# Shaping a minibinder against lysozyme

Let us begin with a tryptophan. It sits in a loop of our target, a lysozyme, and side chains from the second and third helices of a 73-residue minibinder gather around it.

Here is the target: MTLNVIDISSWQTGINLGKDGVPADGVVIKATGGTGYVNPDCDRAFQEAIKSGKKVAVYHYAHEIGFQGTAEQEAEFFLQNVAGYIGKAILILDWESDNKHDVAWAKRWLDTVYEKTGIKPLFYTYTHMVNNYDFSSIGNADYGLWIANYLSDKPQGYSQPAPPISNGFPLTVMYQYTSSGKLPGWGGYLDLNVFYGTLEDWDLYATGSKRPEKENEEINNNKKEVATMHCIYERPMRDGKPNNDNGNTWGKYYCNGVNCRHIPYEDNVKLLKELYKKNNGHEMPVYTKEDWTIYAPWYKRLEEMFPVV

And here is the starting binder: FDDEDDLTDEEKELLKDPFVVWLVFKMRRFKAEVKQPNNAPAAATERALDKARLDAHFDSLTPAQKALVTKLV

Folding the sequences together gives this model.
């Protein structure tokens, strides 16, 4: 089960989050930056989202230019400004800072928030950071990952892509897959995210509650049985086809979490999507030639892990 | 990228770095939003913060990366 989520800052001041506004299951809202910036639209957006039945999260932008502090100073500033949301909203550290080597700073911020609230925040960063720095101290402390990775800047609506691999984290909680989202109710672009869980899972992160151990084991087993690395993707055709980077022929392939296979017929595509949706409760991830281009050929990386047969 | 016909082999190699691609997309998004800005005073403050963030990221690039990002944005 997945949730459709937007994330906003004061760039989106005045955005309608009511029942007649932008459709979303959840909204992530910037609260603070550094030791001195407060998003003045945060509380309006929060209250409107809650009133319409949306799930909410709030984030702190670490080391905001002009407001940089110590991890403990910034955590305290965040907590002072989000005190009324604790236990109601997921808490998040936005890690994009110019001090990107200082993983210990990020860990101290997260630990400070956890110590003071009993709630483990999520950790947001992007794929370059995960590939170039060791965040295993954060992942091993069971701070959940919100990862950003954009495969296309073309305008798009909600989708349910599988997350990129993020070493050092046992699972990905949320994936920000575009900053070029177009949704009814807002004239500009929006950041779009997929949350890999239920409304109840969101509430567990927000309250700091643990899922009962028996229920967690059953869900993990069911995820292992049906929540796999399955996707449909497009890539250039091989072997005797006019597609060796000079051709325009693209084929559809199915990754089943063990190998990848060319899909010869559109009826196969329809069947796979229908079966996946019935088994998992959400749409099959699909990556087109607009998502995975010859200049960002993620199908090659997928096929290193799941060989084409 | 829509303008791939204008890229050298060296420029295409630079685009294999996900950070370069990510930054191009962020800077294009920023450029588009500045042309049609939200006029709320809070949005103007966020614009200034985003500009500072993007400038810091751009300043961290190699000269070849800067030239490519400037070309694509």

Every structure and binding effect here is computed, and none is measured. Each round alters the best design so far, which we call the baseline.

## Round 1: Phe19 to Glu

Binder Phe19, in helix 2, rests against the target's Tyr126 and His128. Should Glu be adopted here, the model predicts that the target will be held far more tightly.

Glu19 stays against His128 and forms a salt bridge with target Lys100, a charge pairing that plausibly explains the gain. Nearby, binder Asp17 and Pro18 pick up contacts with target His128, and binder Trp22 with target Ala148. This becomes our baseline.

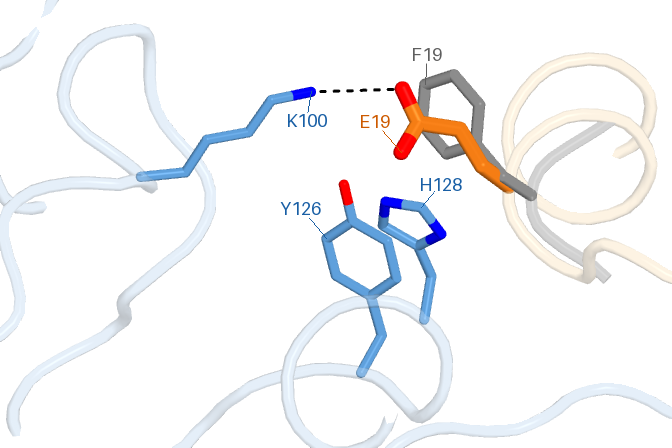
Phe19 to Glu, with the old side chain gray, the new one orange, and target Lys100, Tyr126 and His128 blue. Throughout, dashed lines are the polar contacts of just the one model drawn; only those that persist from model to model count as bonds in the text.

## Round 2: Phe25 to Ile

Further along helix 2, Phe25 lies against target Tyr150, Ser152 and Asp153. By the model's reckoning, the Ile variant is a weaker binder than the baseline.

Ile25 reaches only Tyr150, and binder Asp17 loses its hydrogen bond to target His128. Isoleucine, which branches close to the backbone, may fit awkwardly here. We keep Phe25.

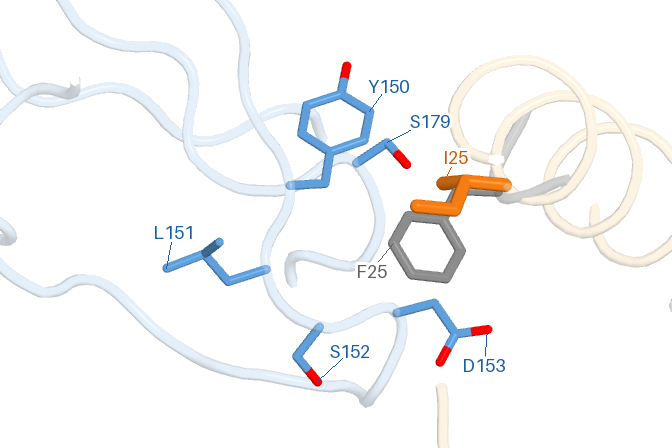
Phe25 to Ile, beside target Tyr150, Ser152 and Asp153.

## Round 3: Glu19 to Thr

Return to binder Glu19, which pairs with target Lys100 and touches His128. The Thr form is predicted to grip the target less tightly.

Thr19 keeps the His128 contact and hydrogen-bonds to it, but the salt bridge is gone. Since both Phe and Thr fall short of Glu, negative charge seems to matter beyond polarity alone. Glu19 stays.

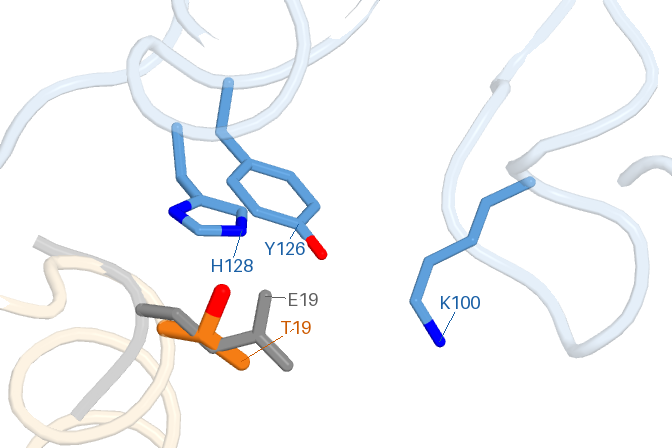
Glu19 to Thr, with target Lys100, Tyr126 and His128.

## Round 4: Trp22 to Arg and Phe25 to Ile

In helix 2, Trp22 covers target Tyr126, Ala148 and Tyr150, while Phe25 meets Tyr150, Ser152 and Asp153. The change is to Arg and Ile, respectively. The predicted effect on the binder's hold: far looser.

Arg22 forms a salt bridge with target Glu96 and hydrogen bonds with Tyr124 and Tyr150, but leaves Ala148. Ile25 loses target Ser152, and binder Arg29 loses its bond to the backbone of target Ser179. Removing neighbouring rings together may cost more packing than the polar contacts repay. We take neither substitution.

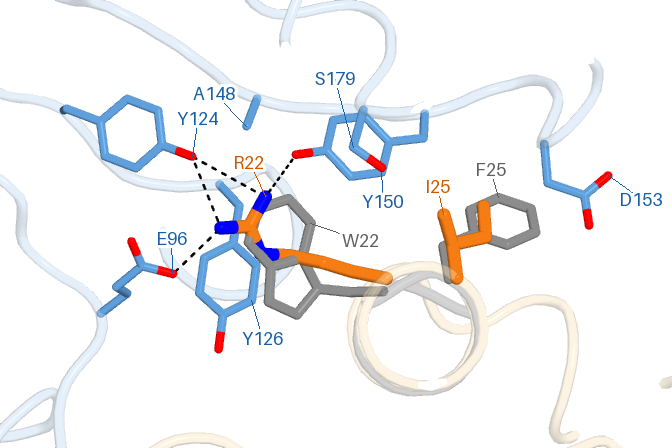
Trp22 to Arg and Phe25 to Ile, among target Glu96, Tyr124, Tyr126, Tyr150 and Asp153.

## Round 5: Asp2 to Gly and Phe30 to Ile

Asp2, in the binder's opening loop, makes a salt bridge with target Lys154, and Phe30 in helix 2 leans on target Trp11, the tryptophan we began with. When Gly and Ile are introduced, predicted binding declines sharply.

Gly2 has no lasting contact, Ile30 still touches Trp11, and binder Leu49 loses target Phe67. Either the missing charge or the missing ring could be responsible. The baseline stands.

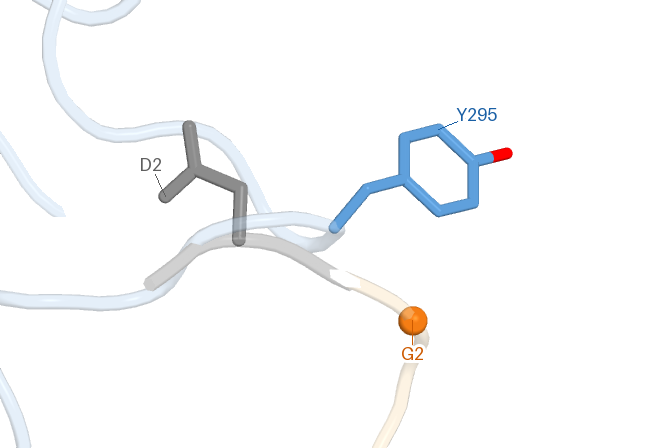
Asp2 to Gly, with the old binder laid onto the new pose and target Tyr295 drawn.

## Round 6: Phe1 to Met

The binder's first residue, Phe1, only grazes target Leu151. Should Met be adopted, we expect the target to be held about equally tightly.

Met1 finds no steady partner, so this terminal side chain probably contributes little. We keep Phe1.

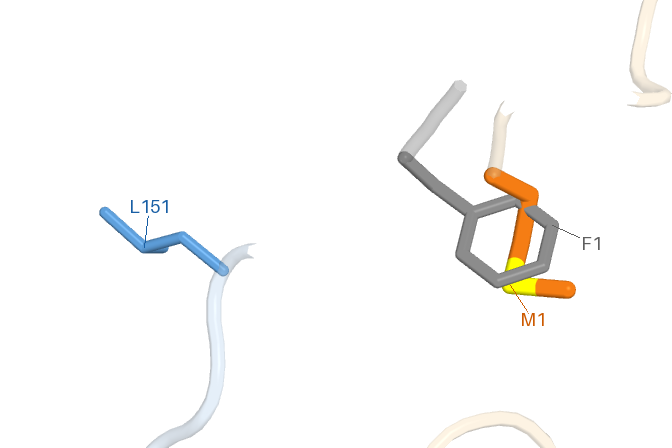
Phe1 to Met, with target Leu151.

## Round 7: Trp22 to Arg

Now binder Trp22, lying on target Tyr126, Ala148 and Tyr150, changes alone. By the model's reckoning, the Arg variant is about as good a binder as the baseline.

Arg22 keeps target Tyr126, pairs with Glu96 and hydrogen-bonds to Tyr124, apparently trading packing for polar contacts at even value. So round 4's large predicted loss seems to need both substitutions together. Trp22 remains.

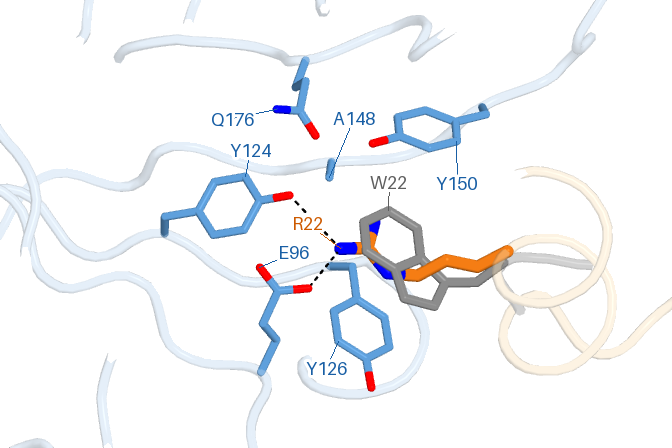
Trp22 to Arg, amid target Glu96, Tyr124, Tyr126, Ala148 and Tyr150.

## Round 8: Pro18 to Ser and Arg47 to Ala

Pro18 opens helix 2 against target His128, and Arg47 in helix 3 rests on target Trp11. The form with Ser and Ala is predicted to grip the target more tightly.

Ser18 hydrogen-bonds to His128, Ala47 still touches Trp11, and binder His57 gains a hydrogen bond to target Lys100, although binder Glu46 loses its packing against target Lys30. The new bonds may help, as may alanine's liking for helices, but we cannot divide the credit. Both substitutions enter the baseline.

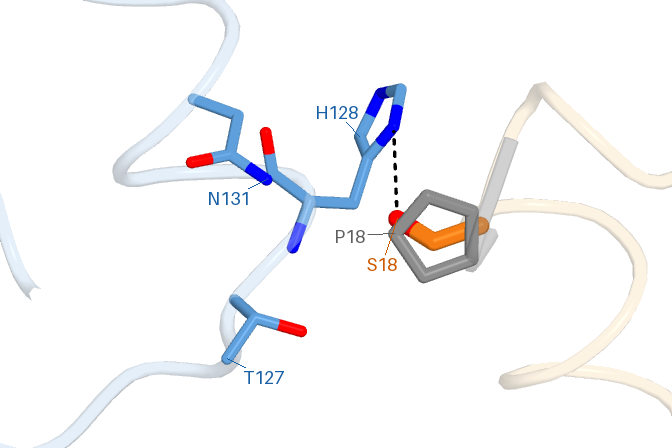
Pro18 to Ser, near target Thr127, His128 and Asn131.

## Round 9: Phe25 to Pro

Binder Phe25 still meets target Tyr150, Ser152 and Asp153. This time the change is to Pro. The computed effect on the hold: neither clearly tighter nor looser.

That is surprising, because proline usually strains a helix, and Pro25 touches only Tyr150, just as isoleucine did. Binder Asp2 gains contacts with target Ser152, Asp153 and Lys154, which may compensate. We stay with Phe25.

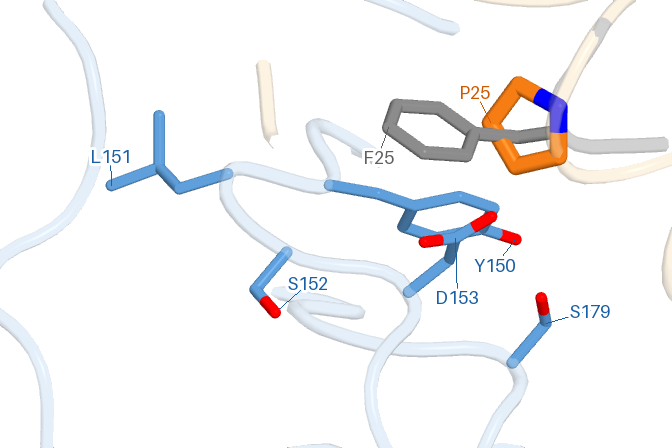
Phe25 to Pro, beside target Tyr150, Ser152 and Asp153.

## Round 10: Ala47 to Phe and Arg53 to Glu

In helix 3, Ala47 touches target Trp11. Binder Arg53 lies on target Tyr61 and pairs with Glu64, though it sits near the similarly charged Lys30. When Phe and Glu are introduced, predicted binding falls steeply.

The model cannot place this variant reliably, so we have no new contacts to read. Glu53 might repel target Glu64, or Phe47 might crowd target Trp11. Neither goes forward.

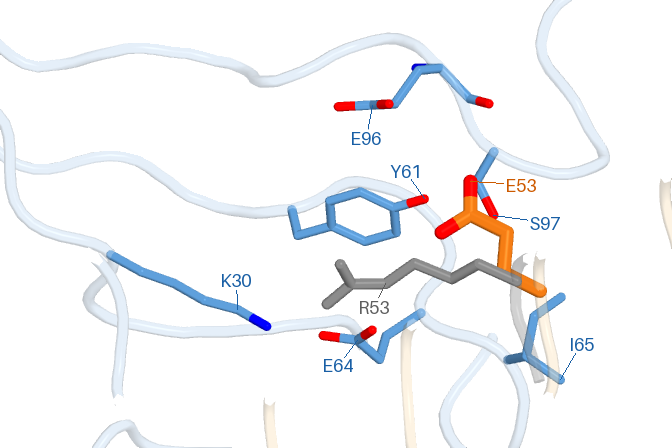
Arg53 to Glu, with the variant laid onto the earlier design's pose near target Lys30, Tyr61 and Glu64.

## Round 11: Gln36 to Glu and Leu49 to Met

Gln36, in a binder loop, brushes target Gly187 and Gly188, while Leu49 in helix 3 nestles against target Tyr37, Glu64 and Phe67. Should Glu and Met be adopted, the predicted hold will be about the same.

Glu36 makes no persistent contact, and Met49 keeps leucine's partners, suggesting that a similar hydrophobic side chain serves here. The baseline is unchanged.

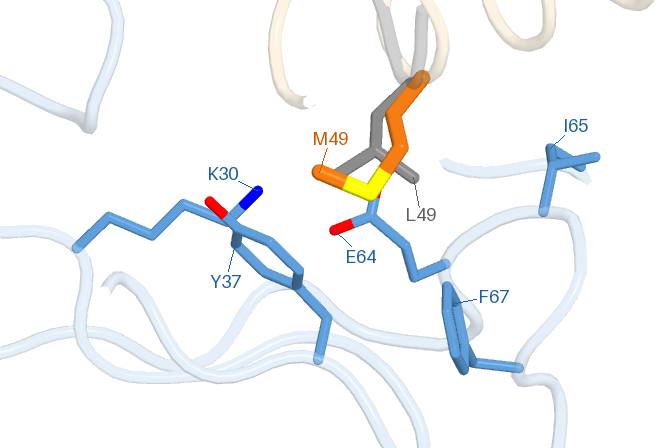
Leu49 to Met, with target Tyr37, Glu64 and Phe67.

## Round 12: Asp17 to Asn and Ala56 to Val

Asp17, in the loop before helix 2, now scarcely reaches target His128, and Ala56 in helix 3 just skims target Ile65. The model reckons the variant with Asn and Val about as good a binder as the baseline.

Asn17 remains marginal. Val56 settles against Ile65, but binder His57 loses its bond to target Lys100, so the effects may cancel. We adopt neither.

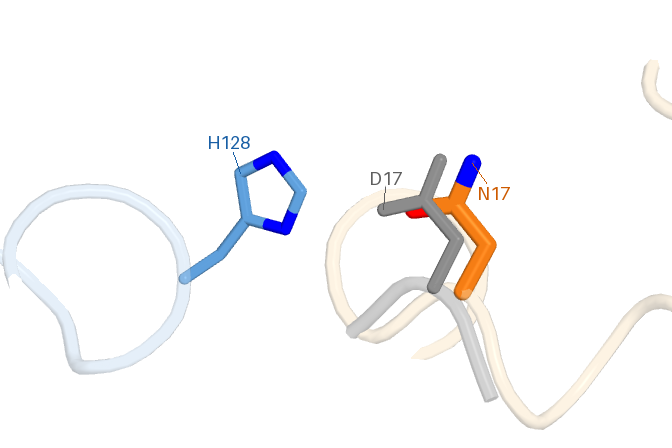
Asp17 to Asn, with target His128.

## Round 13: Ala43 to Val

Ala43, in helix 3, has glancing contact with target Ser10, Trp11 and Thr13. The Val form is predicted to grip about as tightly as the baseline.

Val43 presses on Trp11, and binder Glu33 gains a hydrogen bond to target Gln12. However, binder Asn38 and Glu46 lose contacts along that same target loop, so the added bulk seems merely to redistribute the fit. Ala43 stays.

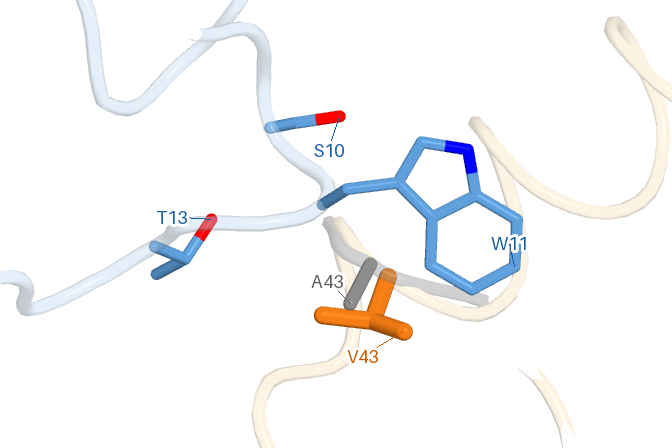
Ala43 to Val, beside target Ser10, Trp11 and Thr13.

## Round 14: Glu46 to Leu

Glu46, in helix 3, fits against target Ser9, Ser10 and Trp11, hydrogen-bonds to Ser10 and Tyr37, and pairs with Lys30. The change is to Leu. The predicted effect on the hold: far looser.

No dependable bound arrangement emerges. Leucine can supply neither the charge nor the hydrogen bonds, which probably leaves this polar pocket unsatisfied. We retain Glu46.

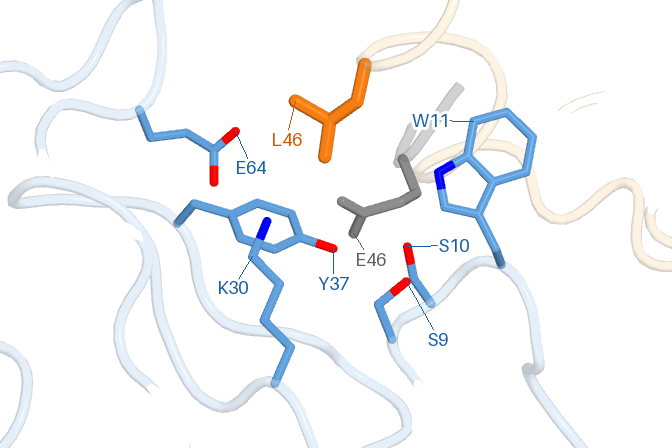
Glu46 to Leu, among target Ser9, Ser10, Trp11, Lys30 and Tyr37.

## Round 15: Arg29 to Trp

From helix 2, Arg29 lies along target Tyr189, hydrogen-bonds to the backbone of Ser179 and Tyr189, and forms a salt bridge with Asp191. When Trp is introduced, computed binding declines greatly.

Again the binder's placement is uncertain. A rigid, neutral ring presumably cannot replace arginine's charge and spread of hydrogen-bond donors. We keep Arg29.

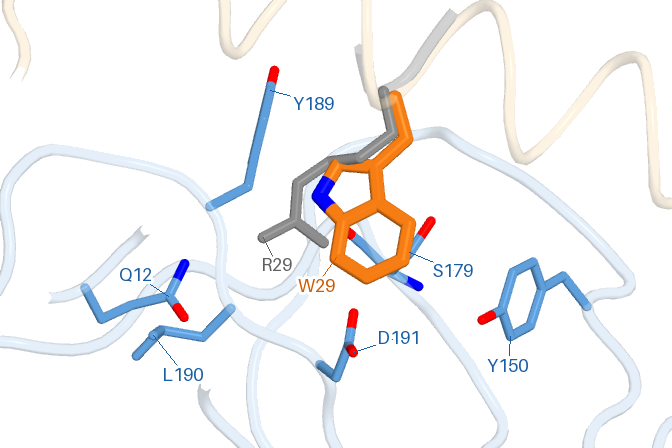
Arg29 to Trp, with the variant laid onto the earlier design's pose near target Ser179, Tyr189 and Asp191.

## What this target wants

Our best design comes from round 8 and carries Pro18 to Ser, Phe19 to Glu and Arg47 to Ala. It is predicted to bind far better than the start, with a confidently modelled interface.

Here is its sequence: FDDEDDLTDEEKELLKDSEVVWLVFKMRRFKAEVKQPNNAPAAATEAALDKARLDAHFDSLTPAQKALVTKLV

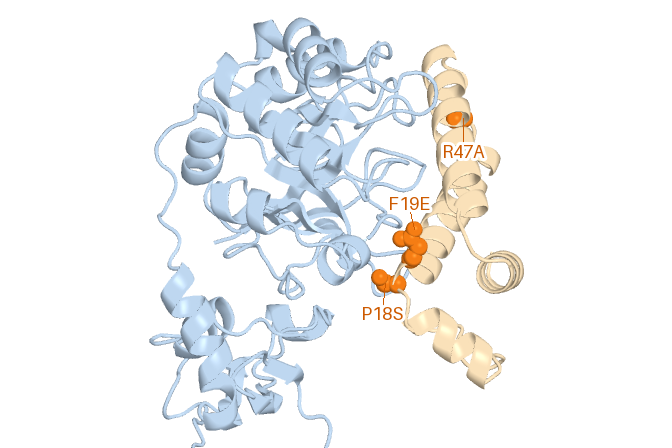
The whole final complex, with the target pale blue, the binder pale orange and side chains that differ from the start as orange spheres.

So what do the predictions favor? Above all, they favor matched charges supported by hydrogen bonds: binder Glu19 facing target Lys100, binder Arg29 facing target Asp191, and binder Glu46 facing target Lys30. Binder Arg53 opposite target Glu64 probably belongs with them, though it is never changed alone.

Around these, the predictions favor binder Ser18 and Ala47 as a pair, and accept Leu or Met at position 49. Binder Trp22 and Phe25 cover the target's tyrosine-rich patch, where Arg22 or Pro25 is separately tolerated, and binder Phe30 is the safer choice against target Trp11.

They argue against stripping or reversing the paired charges, and against Ile at binder position 25, especially alongside Arg22. Extra bulk at binder positions 43 and 56 brings no predicted gain in these variants, so whenever you add a contact, check what the rest of the interface gives up.